This workshop looks at a nanobody (VHH) placed against FliW from Jonesia, a protein bacteria use in building their flagella. The sequence shown may be one domain of it.

Target, FliW: MTIPHTLTFLAPLPGIGVMNEVTVEPLDDAGLLFAARDQSDRRLFLLDPAPYFQDYTPTLTGETLSELGTDTPDIYVIVTPGGEHSGPSANLLAPIAVNPVSHAALQVILADEWPVRAPLTAA
Binder, starting design: EVQLVESGGGQVETGGSLRLSCQASGSISDLDLVAWFRQRPGKEREFVATIIIELRYITYGSSVKGRFTISRDNAKSTVYLQMNSLKPEDTAVYYCYAQRRSRRSWGQGTQVTVSS

Predicted complex (target, then binder):
């Protein structure tokens, strides 16, 4: 994994809004979980999903790849805290696609049916 | 910058227990994470446990999982490491670590010695 230290969102994130440029910091020793913060100190938690969700195979449209400027984006997912009865969860339906060269990013709502709240268990 | 002060280290026999404390100078709720690392004699500093504060997500190093428990007390601005079933190889200086954005802070360390 090699998430850029800075990401530039090309469009507002569905349900979250405009974040523009965010700074990314790792949160775990394995380098799989990150905090992304904009200038307003709004924070997202991002995860490299591959070690946690081995069957996760998101398919991006050609339009998305063209807008992002790469055929080989890196995929991250947003993690949210759980409630009283659940741990944190990952949104596999709406990943963050990243151009690792330009650092451009988009949140994409996938056409396939993936869970919005997949439980986050230890990898 | 947050200041971290470890305490609770000492000498204990194999199979015993200790609880380490890490008191932070400000609110723990403002931090991204608090973690414990340790440095065994002749070894590099290694990861022990992390709590990611807002997510309430905890991870452990493989050598301590099932024996150590990280927890917190927000009212006391303190993070704990409960160490059970201690082994001689757990002998190390244990360091508290905190991160907020790009700012990283280490405590001074506390010695844990596990005797046969």
């Amino acid at each position: 994994m090699t998430i850029p230290h800075t990401l530039t969102f090309l469009a507002p994130l569905p349900g979250i809004g405009v974040m523009n440029e965010v700074t990314v910091e790792p949160l775990d020793d394995a380098g799989l979980l990150f905090a992304a913060r904009d200038q307003s100190d709004r924070r997202l938690f991002l995860l490299d999903p591959a070690p946690y969700f081995q069957d996760y195979t998101p398919t991006l449209t050609g339009e998305t790849l063209s807008e992002l400027g790469t055929d080989t984006p890196d995929i991250y997912v947003i993690v949210t805290p759980g409630g009283e009865h659940s741990g944190p969860s990952a949104n596999l339906l709406a990943p963050i696609a990243v151009n690792p060269v330009s650092h451009a990013a988009l949140q994409v709502i996938l056409a396939d049916e993936w869970p919005v709240r997949a439980p986050l268990t230890a990898a | 910058e947050v200041q971290l002060v470890e305490s609770g280290g000492g000498q204990v026999e194999t199979g015993g227990s200790l609880r380490l404390s890490c008191q932070a100078s400000g609110s723990i709720s403002d931090l991204d994470l608090v973690a414990w690392f340790r440095q065994r004699p002749g070894k590099e500093r290694e990861f022990v446990a992390t709590i990611i504060i807002e997510l309430r997500y905890i991870t452990y190093g493989s050598s301590v999982k099932g024996r150590f428990t990280i927890s917190r007390d927000n009212a006391k601005s303190t993070v704990y490491l409960q160490m059970n079933s201690l082994k001689p190889e757990d002998t190390a200086v244990y360091y508290c670590y905190a991160q907020r954005r790009s700012r990283r802070s280490w405590g001074q360390g506390t010695q844990v010695t596990v005797s046969s």

Numbering runs sequentially along each chain, not by an antibody scheme. Nothing here has been measured at the bench: the structures are modelled, and each effect is called from how a structure prediction model rates the interface.

The starting design sits across a few strands of the target and the loops beside them, and its contacts fall into two kinds. The greasy ones centre on CDR2, where the binder's Ile52, Leu55 and Tyr57 cover the target's Leu27, Leu33, Phe45, Val79, Pro81, Pro88 and Leu120; the binder's Leu33, in CDR1, adds to the cover on the target's Leu27. The charged ones surround them. The binder's Asp32 pairs with the target's Arg37 and Arg43, Glu54 with Arg43, Arg101 with Asp41, and Arg104 with Glu25. The side chain of the binder's Gln99 hydrogen-bonds to the backbone of the target's Pro26, and the framework residue Phe47 rests on the target's Asp29.

Each variant below changes the best design so far. Try to guess each outcome before reading the result.

**R101H**

What happens when the arginine at binder position 101, in CDR3, becomes histidine? Arg101 lies along the target's Arg37, a like charge, and forms a salt bridge with the target's Asp41.

Result: the variant is predicted to bind worse, so the starting design stays the best design so far. The model no longer places the interface with confidence, so no new contacts can be read. Histidine is smaller and mostly uncharged, which probably makes it a weaker partner for Asp41.

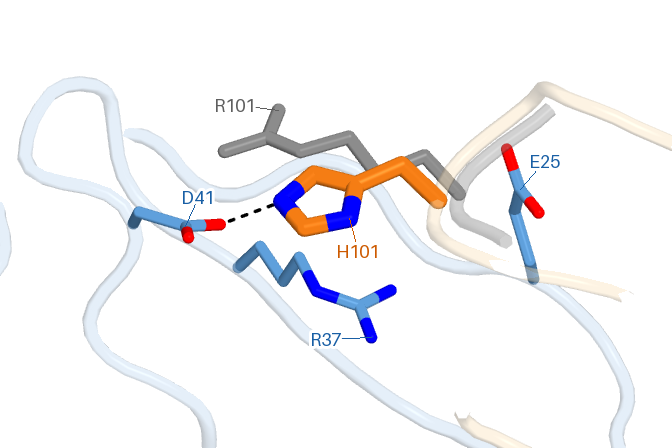
R101H in close-up with the target's Glu25, Arg37 and Asp41; the old side chain is gray, the new one orange and the target's residues blue. In every panel, a dashed line is a polar contact in that particular model; only those that persist from model to model count as bonds in the text.

**L55A**

Can CDR2 manage with a much smaller side chain at position 55? The binder's Leu55 is buried among the target's Leu33, Phe45, Val79, Thr80 and Pro81.

Result: this variant too is predicted to bind worse and is set aside. Its pose is too uncertain to show what Ala55 touches. Alanine is nonpolar but small, so it likely leaves much of this greasy patch uncovered.

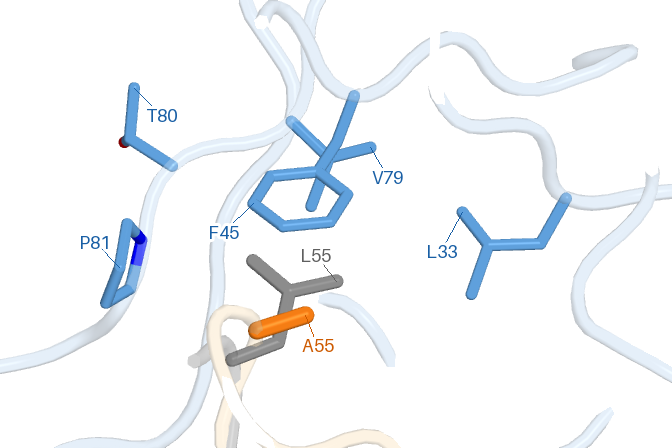
L55A, laid onto the earlier design's pose, with the target's Leu33, Phe45, Val79, Thr80 and Pro81.

**I52W**

Would a large aromatic ring serve better at position 52, also in CDR2? The binder's Ile52 lies against the target's Leu27 and Leu33.

Result: worse again, by prediction, and the best design so far is unchanged. No trustworthy contacts emerge for Trp52. Tryptophan is greasy enough for the spot, so its bulk is the likelier problem.

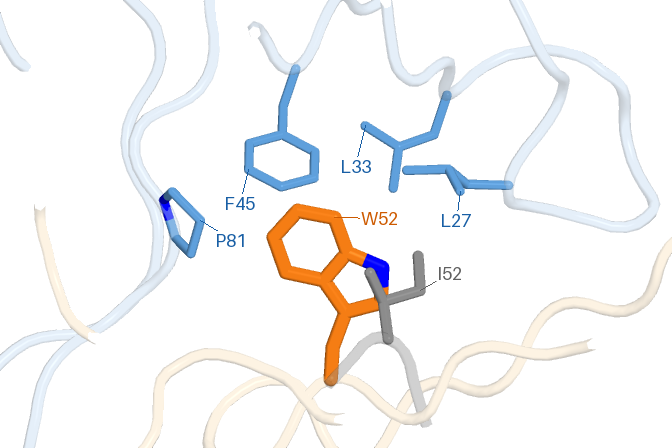
I52W with the target's Leu27, Leu33, Phe45 and Pro81.

**E54R with R101K**

What if one substitution reverses a charge while another keeps it? In CDR2, Glu54 pairs with the target's Arg43 and lies on Phe45; it becomes arginine. In CDR3, Arg101, the partner of the target's Asp41, becomes lysine.

Result: the pair is predicted to bind worse and is not kept. The model is unsure of the pose. Arg54 would bring a positive charge up to the target's Arg43, a plausible cause of trouble, but the two substitutions are not separated here.

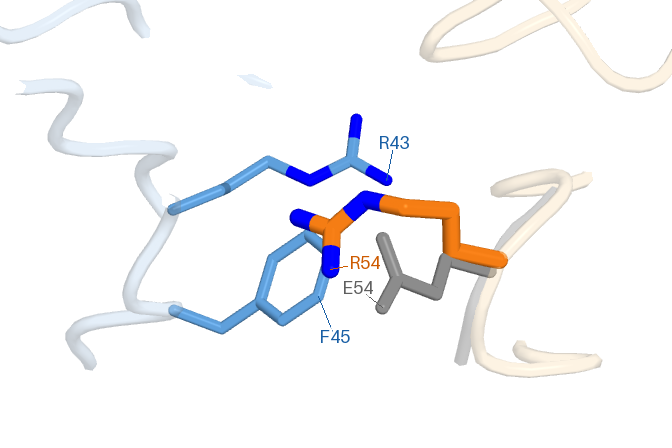
E54R, laid onto the earlier design's pose, with the target's Arg43 and Phe45.

**Y57L with R101G**

How does the interface respond when two contact residues are trimmed together? Tyr57, in CDR2, lies on the target's Leu33, Pro88 and Leu120; it becomes leucine. Arg101, beside the target's Arg37 and Asp41, becomes glycine.

Result: this variant is predicted to bind better and becomes the best design so far. Leu57 keeps only a light touch on the target's Leu33 and Pro88, and Gly101 grazes Glu25 and Arg37. Nearby, the binder's Arg100 now lies along the target's Arg37, and the side chain of Arg56 hydrogen-bonds to the backbone of Gly83. These new contacts may make up for those lost, though neither substitution can be credited alone.

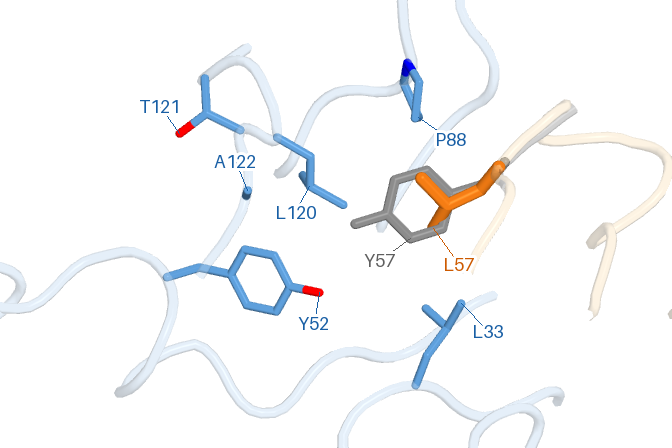
Y57L with the target's Leu33, Tyr52, Pro88, Leu120, Thr121 and Ala122.

**L55H with L57Y**

Does CDR2 accept a polar ring at position 55 while tyrosine returns at 57? Leu55 still fills the patch formed by the target's Leu33, Phe45, Val79, Thr80 and Pro81, and Leu57 lightly touches Leu33 and Pro88.

Result: the variant is predicted to bind far worse, and the best design so far stands. Neither new side chain has a reliable position. Histidine is a polar choice for greasy surroundings, which may contribute, but the tyrosine changes at the same time.

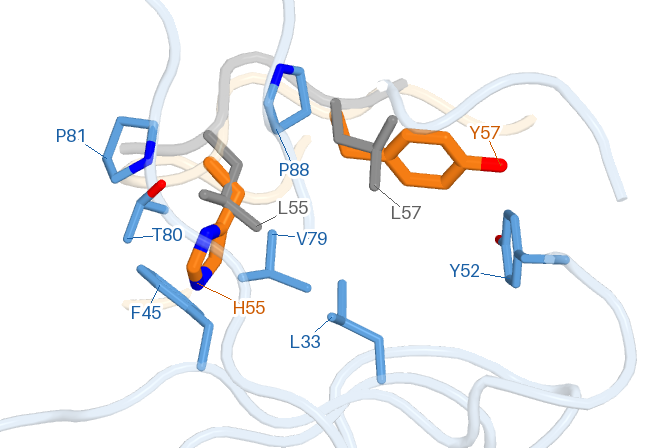
L55H and L57Y, laid onto the earlier design's pose, with the target's Leu33, Phe45, Tyr52, Val79, Thr80, Pro81 and Pro88.

**T50A with R100Y**

What do a quiet position and a busy one do when changed together? Thr50, in CDR2, has no steady contact with the target; it becomes alanine. Arg100, in CDR3, lies along the target's Arg37 and forms a salt bridge with Asp41; it becomes tyrosine.

Result: a large loss is predicted, and the variant is dropped. The modelled pose is not dependable. Tyrosine cannot supply the positive charge that faces Asp41, so R100Y is the natural suspect, though T50A is not ruled out.

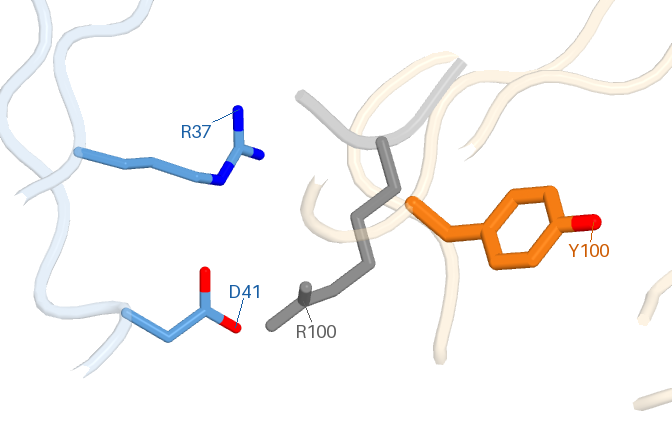
R100Y with the target's Arg37 and Asp41.

**E54K with R104F**

Can the charged residues at 54 and 104 both be replaced? Glu54, in CDR2, pairs with the target's Arg43 and lies on Phe45 and Pro81; it becomes lysine. Arg104, in CDR3, forms a salt bridge with the target's Glu25; it becomes phenylalanine.

Result: the variant is predicted to bind far worse and goes no further. No settled contacts replace the old ones. Lysine would face the target's Arg43 with a like charge, and phenylalanine cannot pair with Glu25; either or both could be to blame.

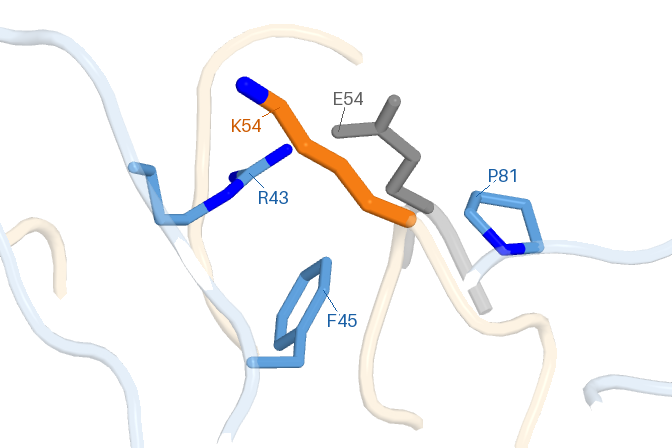
E54K, laid onto the earlier design's pose, with the target's Arg43, Phe45 and Pro81.

**R103V**

Does a CDR3 residue matter if it has no steady contact with the target? Arg103 is such a residue, and here it becomes valine.

Result: the variant is predicted to bind better, and it is now the best design so far. Val103 has no steady contact with the target either, so the contacts do not explain the gain.

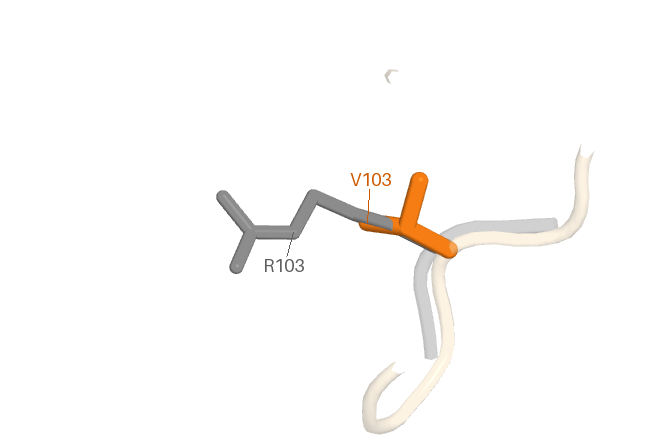
R103V, with no target residue close enough to be drawn.

**L55F**

If position 55 sits in a greasy patch, how does it take a larger, aromatic side chain? Leu55 now reaches the target's Leu33, Phe45, Val79, Thr80, Pro81 and Pro88.

Result: the variant is predicted to bind far worse, and Leu55 stays. The model does not settle on a place for Phe55. Since phenylalanine is also greasy, its size and shape are the likelier fault.

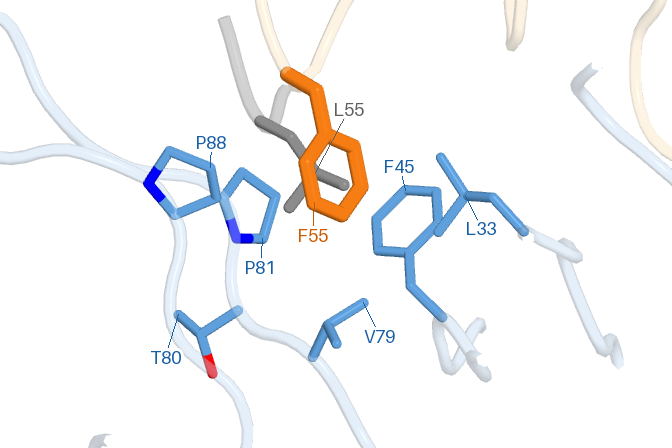
L55F with the target's Leu33, Phe45, Val79, Thr80, Pro81 and Pro88.

**L31D with D32M**

What if the negative charge in CDR1 moves one position along? Leu31 only lightly touches the target's Arg43; it becomes aspartate. Asp32 lies on the target's Leu27 and forms salt bridges with Arg37 and Arg43; it becomes methionine.

Result: a large drop is predicted, and the best design so far is kept. The new contacts cannot be read with any confidence. Methionine cannot pair with the two arginines, a likely part of the loss, but L31D is not tested apart from it.

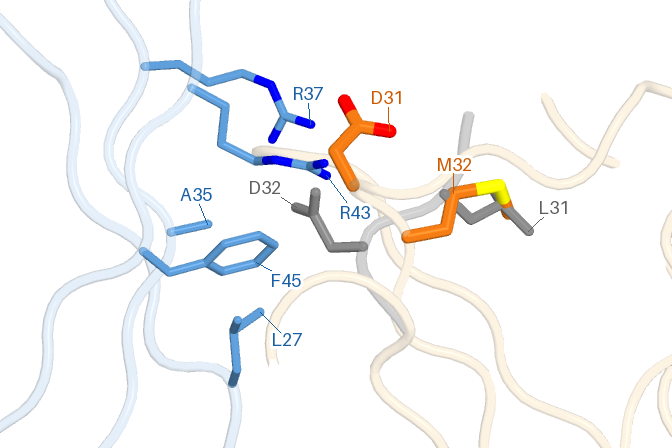
D32M and L31D, laid onto the earlier design's pose, with the target's Leu27, Ala35, Arg37, Arg43 and Phe45.

**L31E**

What does an acid at position 31 do when Asp32 is left in place? Leu31, in CDR1, lies at the edge of the target's Arg43, and here it becomes glutamate.

Result: the variant is predicted to bind far worse and is not carried forward. An acid near an arginine looks sensible on paper, yet the modelled interface is no longer confident, and the contacts do not say why.

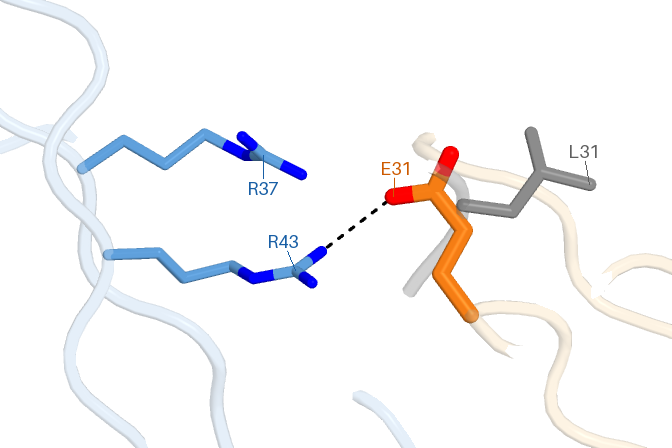
L31E with the target's Arg37 and Arg43.

**L57A with G101T**

Can positions 57 and 101 change again? Leu57, in CDR2, brushes the target's Leu33 and Pro88; it becomes alanine. Gly101, in CDR3, lightly touches the target's Glu25 and Arg37; it becomes threonine.

Result: the variant is predicted to bind far worse, so Leu57 and Gly101 remain. Its contacts are too uncertain to describe. Alanine offers less greasy surface and threonine adds bulk beside Arg100, but which of them matters is unknown.

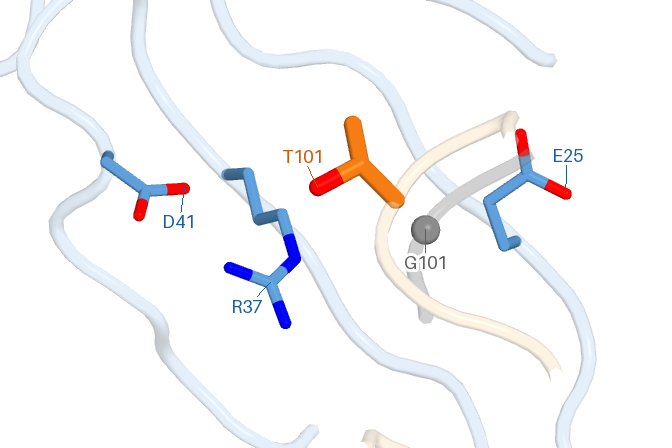
G101T with the target's Glu25, Arg37 and Asp41.

**L33A**

How much does the leucine at binder position 33 contribute? It sits in CDR1 against the target's Leu27, and it becomes alanine.

Result: the variant is predicted to bind far better and becomes the best design so far. Ala33 only skims the target's Leu27, but the binder's Gln99 now lies on that residue and Phe47 rests on Asp29. The hydrogen bonds from Arg56 to the backbone of Gly82 and Gly83 are lost. The smaller side chain may simply make room for a better fit nearby.

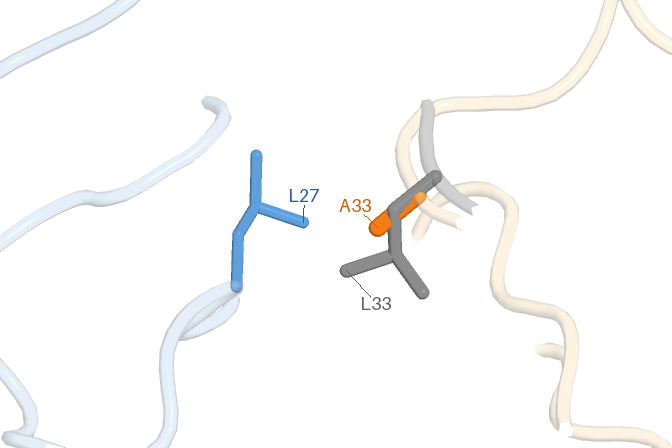
L33A with the target's Leu27.

**R104L**

Is the charge at position 104 needed? Arg104, in CDR3, forms a salt bridge with the target's Glu25, and here it becomes leucine.

Result: the variant is predicted to bind worse and is rejected. Leu104 has no steady contact with the target, although Arg56 regains its hydrogen bond to the backbone of Gly83. The likely reason is that leucine, being uncharged, cannot pair with Glu25.

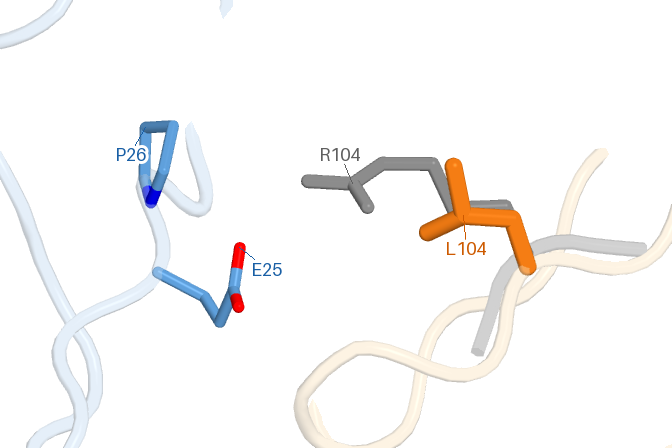
R104L with the target's Glu25 and Pro26.

**R104K**

What if position 104 changes but stays positive? Arg104 again starts out paired with the target's Glu25, and it becomes lysine.

Result: the variant is predicted to bind about as well as before, so the best design so far is not replaced. Lys104 touches Glu25 only lightly. Keeping the positive charge probably preserves most of what the position offers.

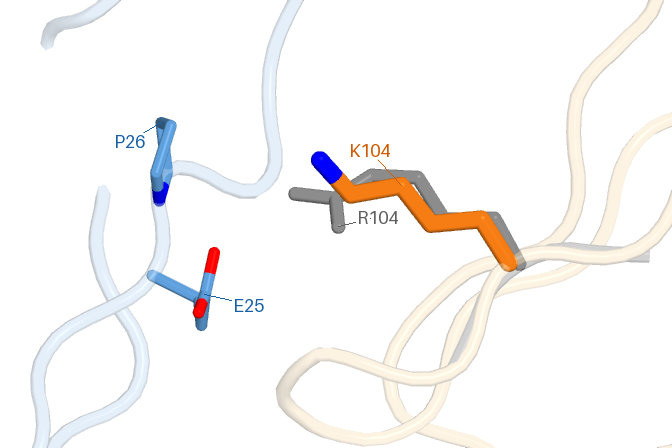
R104K with the target's Glu25 and Pro26.

**The design that comes out best**

The overall best is the L33A variant, which also carries Y57L, R101G and R103V. It is predicted to bind far better than the starting design, with a confident modelled interface.

Final design: EVQLVESGGGQVETGGSLRLSCQASGSISDLDAVAWFRQRPGKEREFVATIIIELRLITYGSSVKGRFTISRDNAKSTVYLQMNSLKPEDTAVYYCYAQRGSVRSWGQGTQVTVSS

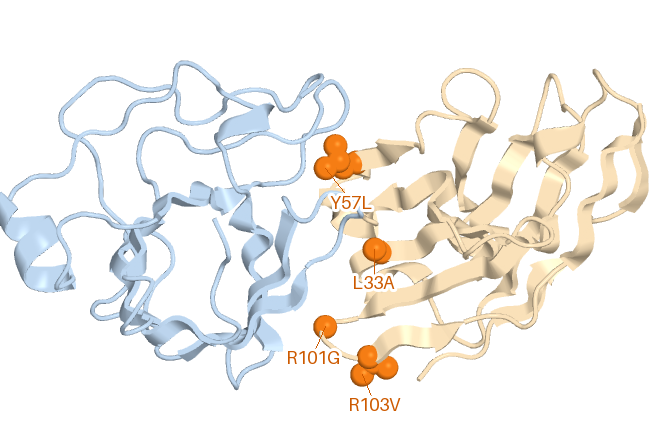
The whole final complex, with the target pale blue, the binder pale orange and the side chains that differ from the start shown as orange spheres.

**What this target wants from a binder**

The predictions favor a greasy centre with charges matched around it. At the centre is binder position 55, facing the target's Leu33, Phe45, Val79 and Pro81. Leucine is favored there: alanine and phenylalanine each fare worse alone, and histidine fares worse alongside another change. Position 52 favors isoleucine over tryptophan, the only alternative tried.

Around that centre, the target's Arg37 and Arg43 call for acids, supplied by the binder's Asp32 and Glu54. Every variant that removes one of them is predicted to be worse, though always with a second substitution present. More acid is not automatically better, since glutamate at position 31 is strongly disfavored.

The target's Asp41 and Glu25 call for positive charge. For Asp41 it can come from Arg101, as at the start, or from Arg100, as in the final design, where position 101 is glycine. For Glu25 it comes from position 104, where arginine and lysine are predicted to do about equally well and leucine worse.

Contact alone is a poor guide to what can be trimmed. Alanine at position 33 is strongly favored although it touches less, and valine at 103 helps for reasons the contacts do not show. Leucine at 57 belongs to the best design, but its own share is unproven. What the predictions advise against is a positive charge facing Arg43, an uncharged residue facing Glu25, and extra bulk at positions 52 and 55.